The target is a putative transcriptional regulator from Pseudomonadota. Its binding site is a largely helical surface where hydrophobic and charged side chains lie beside exposed loop backbone.

Target sequence: MAEYRYTECGLDNVLIVGVSFISDDAGEECIDIPNVHDLHRAIAEGITKKRSSMTGRELRFLRTEMGMTQAELARLVHREPLAISRWERGEVEAIDSNAEALIRLHAIQALEIDNPRIADLSAWCTPAAETPQIIIDGSQEGQYHVAA

Starting nanobody: EVQLVESGGGLVQPGGSLRLSCAASGFNFGVYAMYWVRQAPGKGLEWVSEIDAQYGDTKYPQSVRGRFTISRDNAKNTLYLQMNSLRPEDTAVYYCAKGFFGFPGYRQYLNQLVRGQGTLVTVSS

Modelled complex:
């Protein structure tokens, strides 16, 4: 089964399974991604349901996918824009769990993702020894789903 | 609704200059990387410049490096392309395009970007 670590999105924990490769215009082999928008939606869903606290890179990805500035996100969680910037750059050990839960809920609404139970989402916003991989099933052409 | 409106194209002699503008609306312009792409007659889309949202870092393919300069004014929701030392092979329809966070940079994905109607640049004596 072909797998691809999709670092082009700025994350180091996204793995796409069921991929194929094509030649680009310059003759180089690259991963075939016929629907980047749907891939990024699936990655965002994976972040909102990840069973450990968000990394700074995941926060930046999610905020950008929602189309929000750092200042807008800061207003949502009642923080200064500098606090969002520090979280995204990894200058603090962990993102505030209540702020993270609210950010995940906002993303779920903004991106029309299936709502988890609030208790589950709250439990997921806790640190883990290692950040889980976000595994995306890319086996159906142009459709991307978070793998079970 | 995302809208991108390009302007500033026209006829110019080889060695001349043009400045293209792109007025953006319907999204938070400052959040996204922005691109200029072009399509020469009978050819596919070609990426010609990229500007990062956060730091304003720019990237260019070899074909235009040193001649083209991309810039953005986030306060005015406007993207620019300064084109100097124009050559006949720069003749194309130029499009402004909205990027993805972490855009993979592969040219075959350019068709997936939201772009405007384009502005024609003709470089000819």

Numbering runs sequentially along each chain, without an antibody scheme. All structures and binding outcomes here were computed, not measured.

## Design 1: positions 28 and 101

The binder's asparagine 28 went to arginine and phenylalanine 101 to leucine. Asn28, in CDR1, had hydrogen-bonded to the target's Glu72 and Gly67 backbone; Phe101, in CDR3, had rested against target Cys9, Arg60, Phe61 and Thr64. The design scored below the start and gave no reliable pose to explain why.

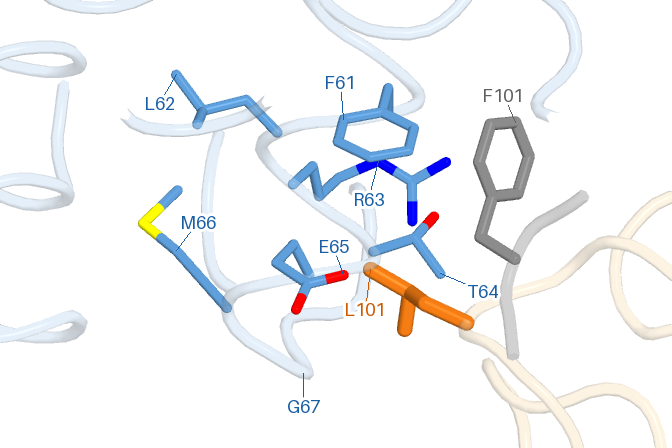
Phenylalanine 101 to leucine, old side chain gray and new orange, with target residues including Phe61 and Thr64 in blue. Throughout, dashed lines are the polar contacts of just the one model drawn; some don't hold up in repeat predictions, and the text doesn't count them.

## Design 2: positions 28 and 106

Asparagine 28 to serine altered the same hydrogen-bonding residue, while tyrosine 106 to proline replaced a ring lying against target Cys30. Predicted binding was weaker. The pose was uncertain, but serine may have lacked reach, or proline may have constrained CDR3.

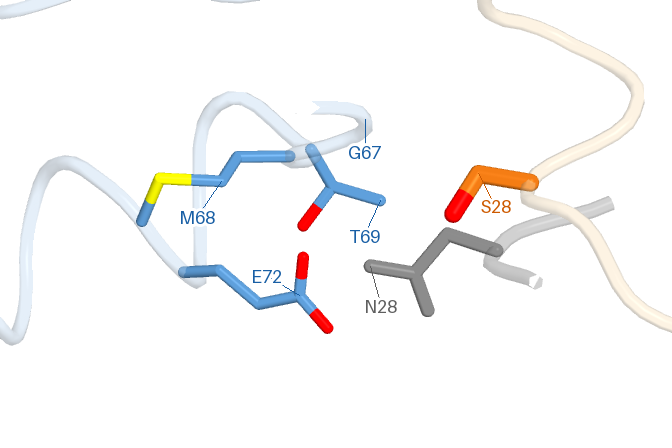
Asparagine 28 to serine, near target Gly67 and Glu72.

## Design 3: positions 28 and 109

Asparagine 28 to glutamine came with tyrosine 109 to valine. Tyr109 had hydrogen-bonded to the target's Ile31 backbone and leaned on Ile33 and Val36. The modelled interaction got weaker, with no dependable placement. Valine was perhaps too short to cover that hydrophobic patch.

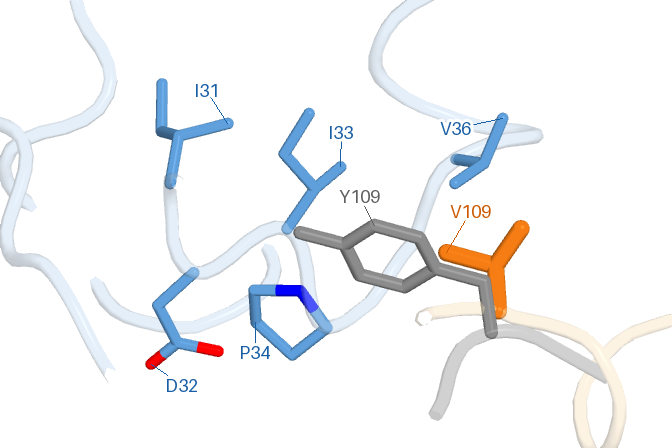
Tyrosine 109 to valine, beside target Ile31, Ile33 and Val36.

## Design 4: positions 102 and 109

Glycine 102, which grazed target Glu8 and Cys9, became isoleucine, and tyrosine 109, on the hydrophobic patch, became tryptophan. This scored below the start. Both substitutions added bulk, so crowding was plausible, though no trustworthy pose showed it.

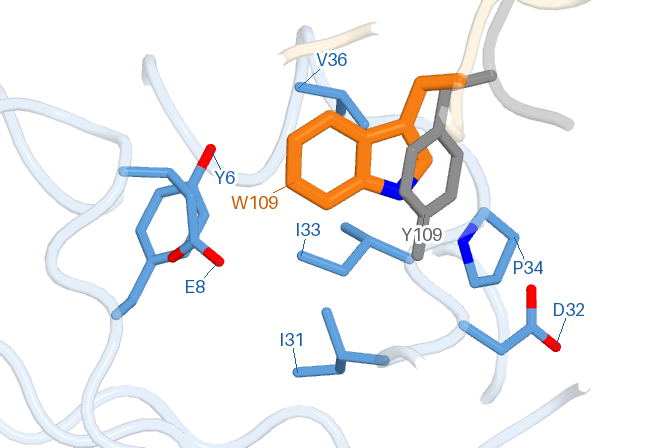
Tyrosine 109 to tryptophan, with target Tyr6, Ile33 and Val36.

## Design 5: positions 108 and 109

Glutamine 108 to serine shortened a side chain touching target Ile22, and tyrosine 109 to phenylalanine removed the hydroxyl near target Ile31. Predicted binding weakened. The binder could not be placed confidently, leaving the cause open.

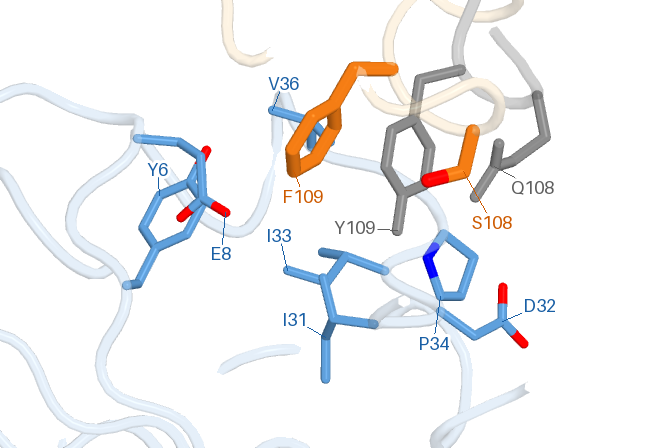
Tyrosine 109 to phenylalanine and glutamine 108 to serine, near target Ile31 and Ile33.

## Design 6: positions 100 and 107

Phenylalanine 100 went to glutamine and arginine 107 to tyrosine. Phe100 had sat against target Val36, His37 and His40, and Arg107 against target Asp25. The pair scored below the start. Its contacts were unresolved, but a polar amide would probably replace that aromatic packing poorly.

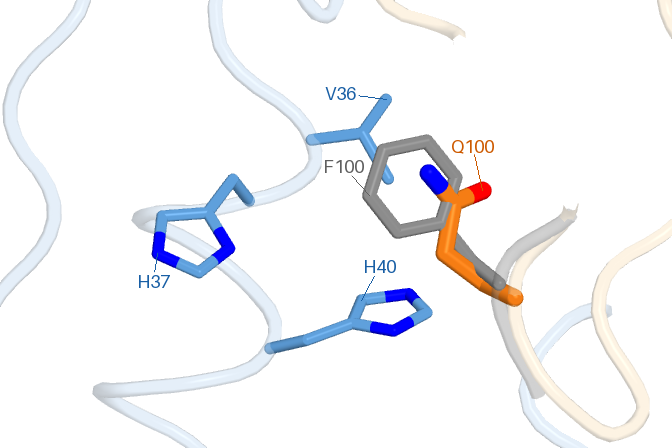
Phenylalanine 100 to glutamine, beside target Val36, His37 and His40.

## Design 7: positions 100 and 109

Phenylalanine 100 to proline and tyrosine 109 to phenylalanine changed two rings that both touched target Val36. The modelled interaction was weaker and its geometry uncertain. Proline may have cost packing surface or bent the loop.

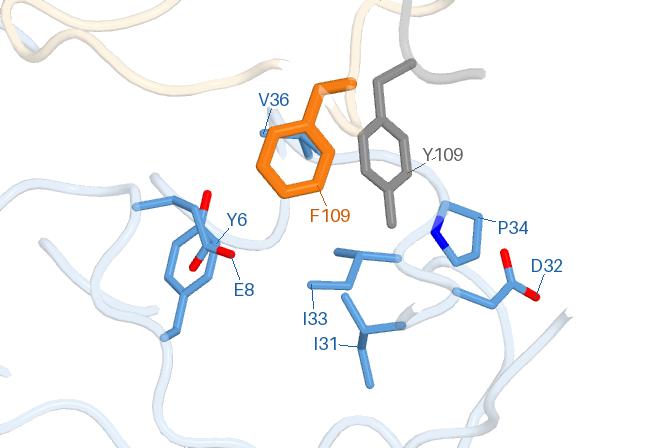
Tyrosine 109 to phenylalanine, with target Tyr6, Ile33 and Val36.

## Design 8: positions 100 and 108

Tyrosine replaced both phenylalanine 100, beside the target's His37 and His40, and glutamine 108, beside its Ile22. The design scored below the start, which remained the current lead. Without a credible pose, neither substitution could be singled out.

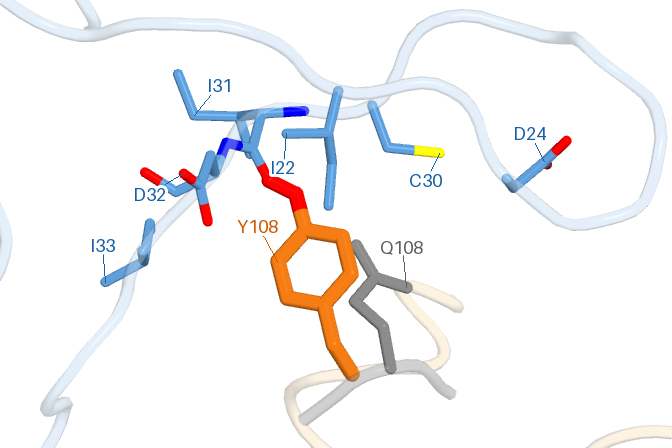
Glutamine 108 to tyrosine, near target Ile22, Asp24 and Cys30.

## Design 9: positions 103 and 106

Phenylalanine 103, which only brushed target Glu8, became aspartate, and tyrosine 106, against target Cys30, became leucine. Predicted binding was stronger, and this became the current lead.

The pose shifted. Asp103 formed a salt bridge with target Arg60, Leu106 met target Glu8, and binder Tyr32 hydrogen-bonded to the target's Thr64 backbone. Binder Phe101 left target Arg60 and Phe61 for His40. Trading a little-used ring for a complementary charge probably helped, although the substitutions were not separated.

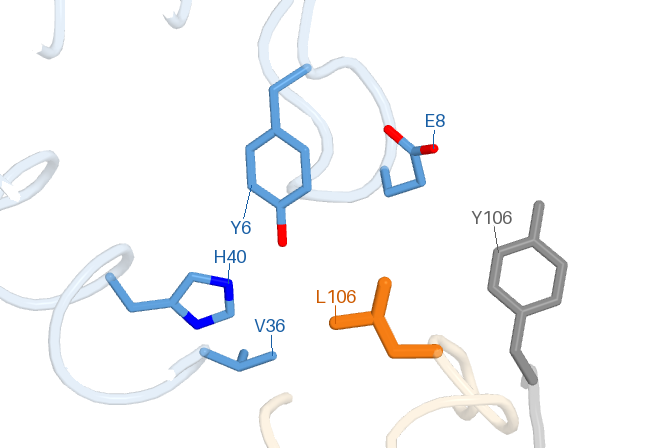
Tyrosine 106 to leucine, with target Tyr6, Glu8, Val36 and His40.

## Design 10: position 101

Phenylalanine 101 to glycine removed the ring now lying against target Cys9 and His40. The design scored far above the current lead and replaced it.

The backbones of binder Gly101 and Gly102 hydrogen-bonded to target His40 and Thr64, respectively, and Leu106 reached target Val36. In the shifted pose, the ring had probably held CDR3 off the surface, whereas small, flexible glycine let the main chain settle in.

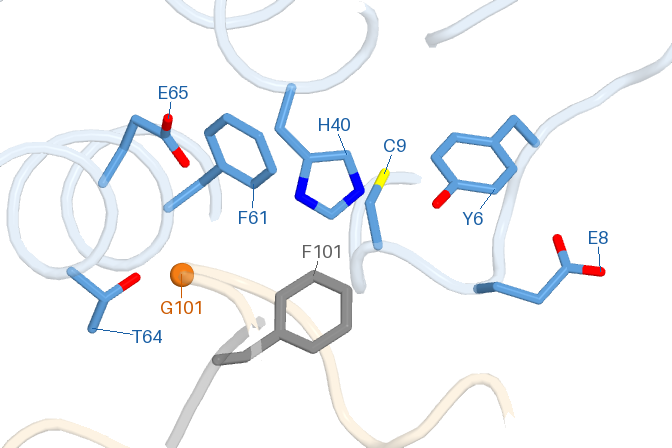
Phenylalanine 101 to glycine, among target Cys9, His40, Phe61 and Thr64.

## Design 11: positions 32 and 102

Tyrosine 32 went to histidine and glycine 102 to serine. Both had hydrogen-bonded to target Thr64, and Tyr32 had also touched target Gly67. The modelled interaction got weaker.

His32 scarcely reached the target. Ser102 bonded to target Phe61, Thr64 and Glu65, but Gly101 lost its bond to target His40, and binder Val31 and Leu106 lost some packing. The new bonds apparently did not repay those losses.

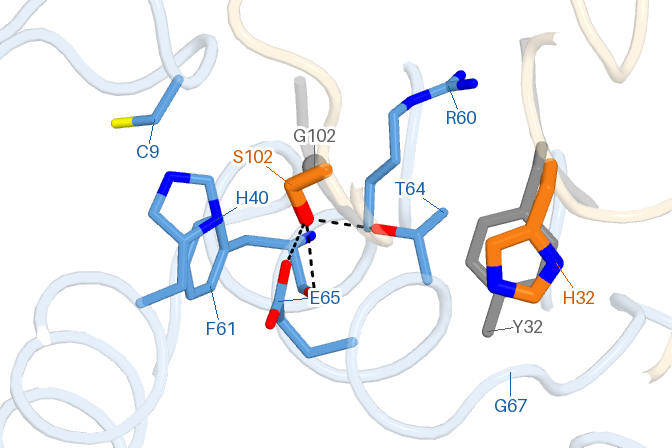
Glycine 102 to serine and tyrosine 32 to histidine, near target Phe61, Thr64 and Glu65.

## Design 12: position 28

Asparagine 28 to histidine replaced the amide that bridged the target's Gly67 backbone and Glu72 while touching Thr69. It scored below the current lead. His28 kept only the Glu72 contacts, suggesting that the ring could not match the amide's two-partner geometry.

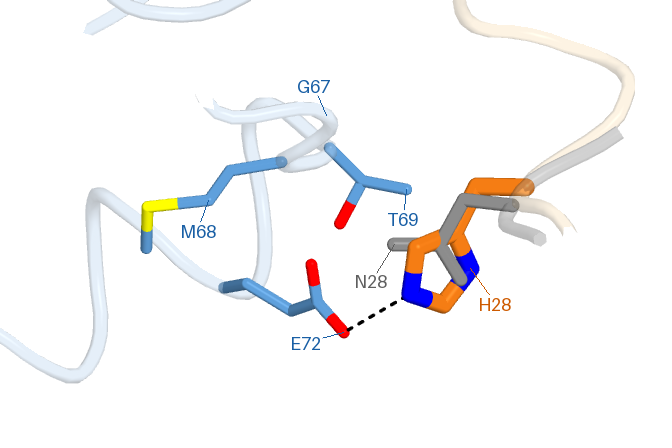
Asparagine 28 to histidine, beside target Gly67, Thr69 and Glu72.

## Design 13: position 112

Glutamine 112 became glycine. Gln112 had hydrogen-bonded to the target's backbone at Ile33 and Val36 and lain against Val36. Predicted binding was far weaker, with no reliable pose. Deleting the side chain probably removed an anchor.

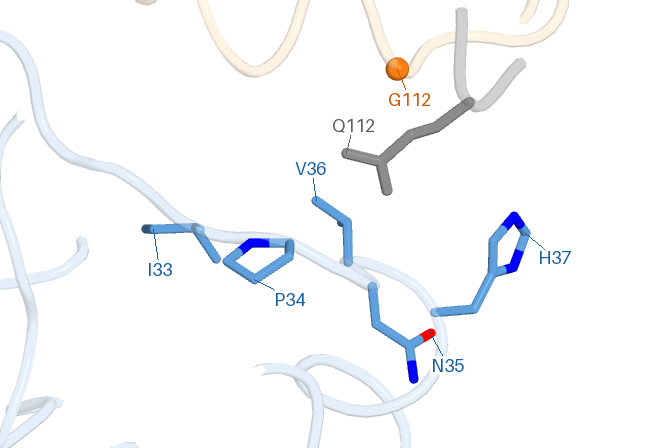
Glutamine 112 to glycine, along target Ile33 to His37.

## Design 14: positions 108 and 109

Glutamine 108, in marginal contact with target Cys30, went to valine, and tyrosine 109, engaging target Ile31, Ile33 and Val36, to methionine. The result scored below the current lead.

Val108 found target Glu8 and Ile33, but Met109 made no lasting contact, and Leu106 lost target Glu8 and Val36. A flexible chain seemed to suit this patch less well than a ring.

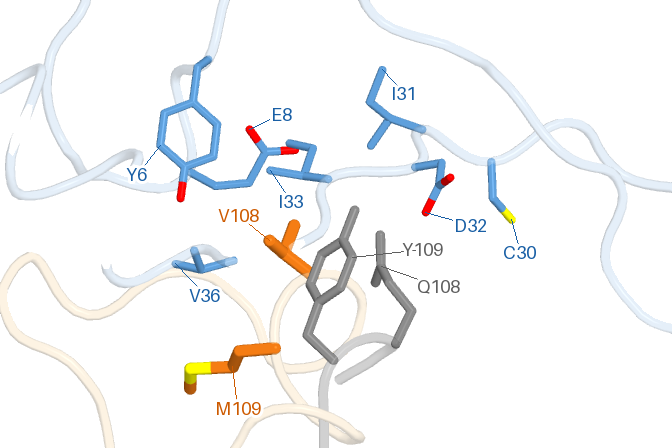
Tyrosine 109 to methionine and glutamine 108 to valine, near target Glu8, Ile33 and Val36.

## Design 15: position 112

Glutamine 112 to methionine kept a similar length but removed the amide bonded to the target's Ile33 and Val36 backbone. The modelled interaction became much weaker, and placement was uncertain. Together with the glycine result, this suggested that filling the space was insufficient without hydrogen bonds.

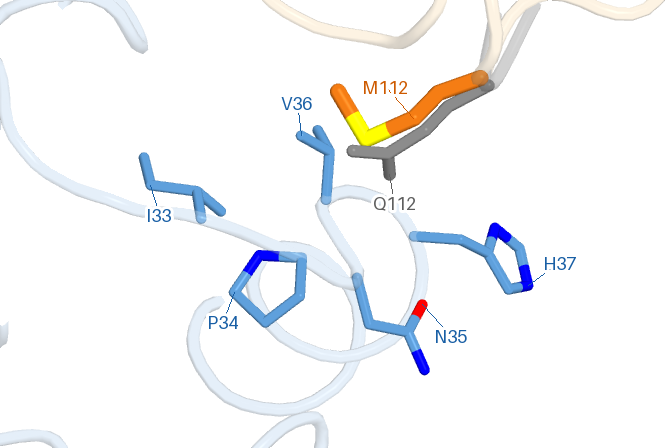
Glutamine 112 to methionine, beside target Ile33, Asn35 and Val36.

## Design 16: positions 28 and 54

Asparagine 28, contacting target Gly67, Thr69 and Glu72, became serine. In CDR2, glutamine 54, hydrogen-bonded to target Arg60, became tyrosine. This scored far below the current lead.

Ser28 retained only the Gly67 bond, and Tyr54 lay against target Arg60 and Thr64 without hydrogen bonding. Binder Gly101 and Gly102 also lost their backbone bonds, so the penalty probably reflected polar losses across all three loops.

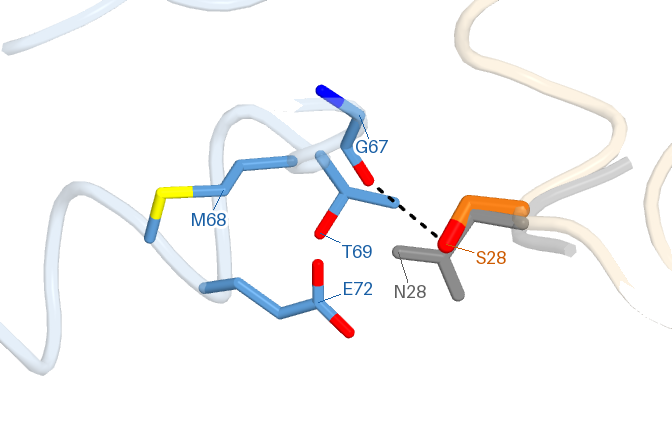
Asparagine 28 to serine, with target Gly67, Thr69 and Glu72.

## Design 17: positions 54 and 109

Glutamine 54 to aspartate changed that same partner of target Arg60, and tyrosine 109 to phenylalanine removed the hydroxyl by the target's Ile31 backbone. Predicted binding got stronger, and both were carried forward.

Asp54 formed salt bridges with target Arg60 and Arg63, despite the like charge of target Glu88 nearby. Phe109 nestled against target Tyr6, Ile33 and Val36. Elsewhere, binder Asp52 paired with target Arg60, Tyr55 met target Arg89, and Gln108 hydrogen-bonded to target Glu8. Charge complementarity was the likelier reason, since Phe109 had appeared in two lower-scoring designs, but neither substitution was tested alone.

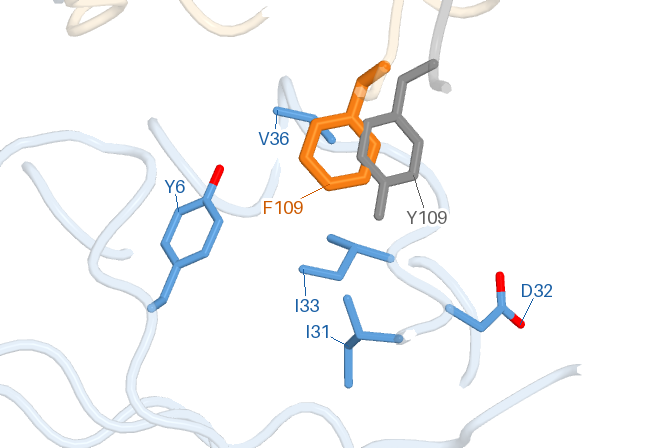
Tyrosine 109 to phenylalanine, among target Tyr6, Ile31, Ile33 and Val36.

## Design 18: positions 100 and 104

Phenylalanine 100, against target Val36 and His37, went to tyrosine, and proline 104, against target Cys9, to glutamine. The design scored below the current lead.

Tyr100 added target His40, and Gln104 touched target Gly10 and made a main-chain hydrogen bond with Glu8, while binder Tyr55 lost target Arg89. The contacts, mostly gains, did not explain the result; losing proline's rigidity may have mattered.

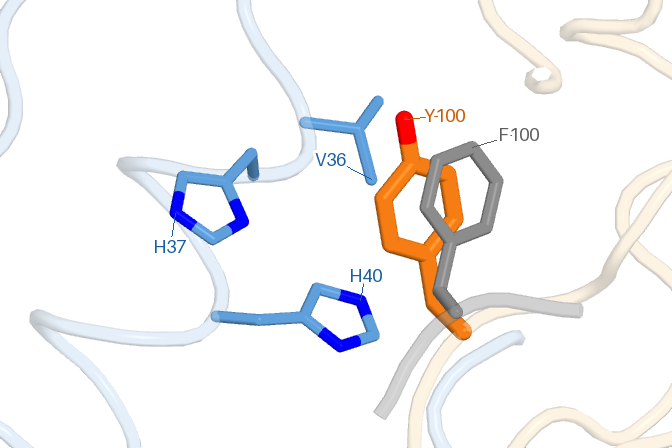
Phenylalanine 100 to tyrosine, beside target Val36, His37 and His40.

## What the predictions favor

Design 17 was best overall, scoring far above the start with a confidently modelled interface. It carried Asp54, Gly101, Asp103, Leu106 and Phe109.

Final sequence: EVQLVESGGGLVQPGGSLRLSCAASGFNFGVYAMYWVRQAPGKGLEWVSEIDADYGDTKYPQSVRGRFTISRDNAKNTLYLQMNSLRPEDTAVYYCAKGFGGDPGLRQFLNQLVRGQGTLVTVSS

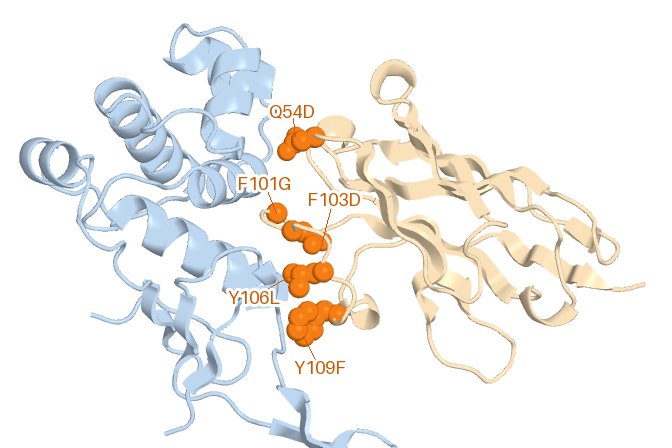
The final complex, target pale blue and binder pale orange, with side chains differing from the start as orange spheres.

The predictions favor amides at binder positions 28 and 112, where they hydrogen-bond to exposed target backbone, with Val31 packing around target Thr64 to Thr69. They favor glycines at 101 and 102, bringing the main chain to target His40 and Thr64; glycine 101 was the only substitution to strengthen predicted binding on its own.

Paired substitutions, which give less certain evidence, point to phenylalanine at 100, phenylalanine or tyrosine at 109 around target Val36, and acidic side chains at 52 and 54 facing the target's Arg60 and Arg63 patch. Binder Pro104, Leu106 and Gln108 covered target Glu8 and Cys9, while Asp103's earlier salt bridge was not among the final contacts.

Above all, the predictions argue against removing the amide at 112. They also disfavor replacing Asn28, adding bulk at 101 or 102, and putting a non-aromatic or oversized side chain at 109.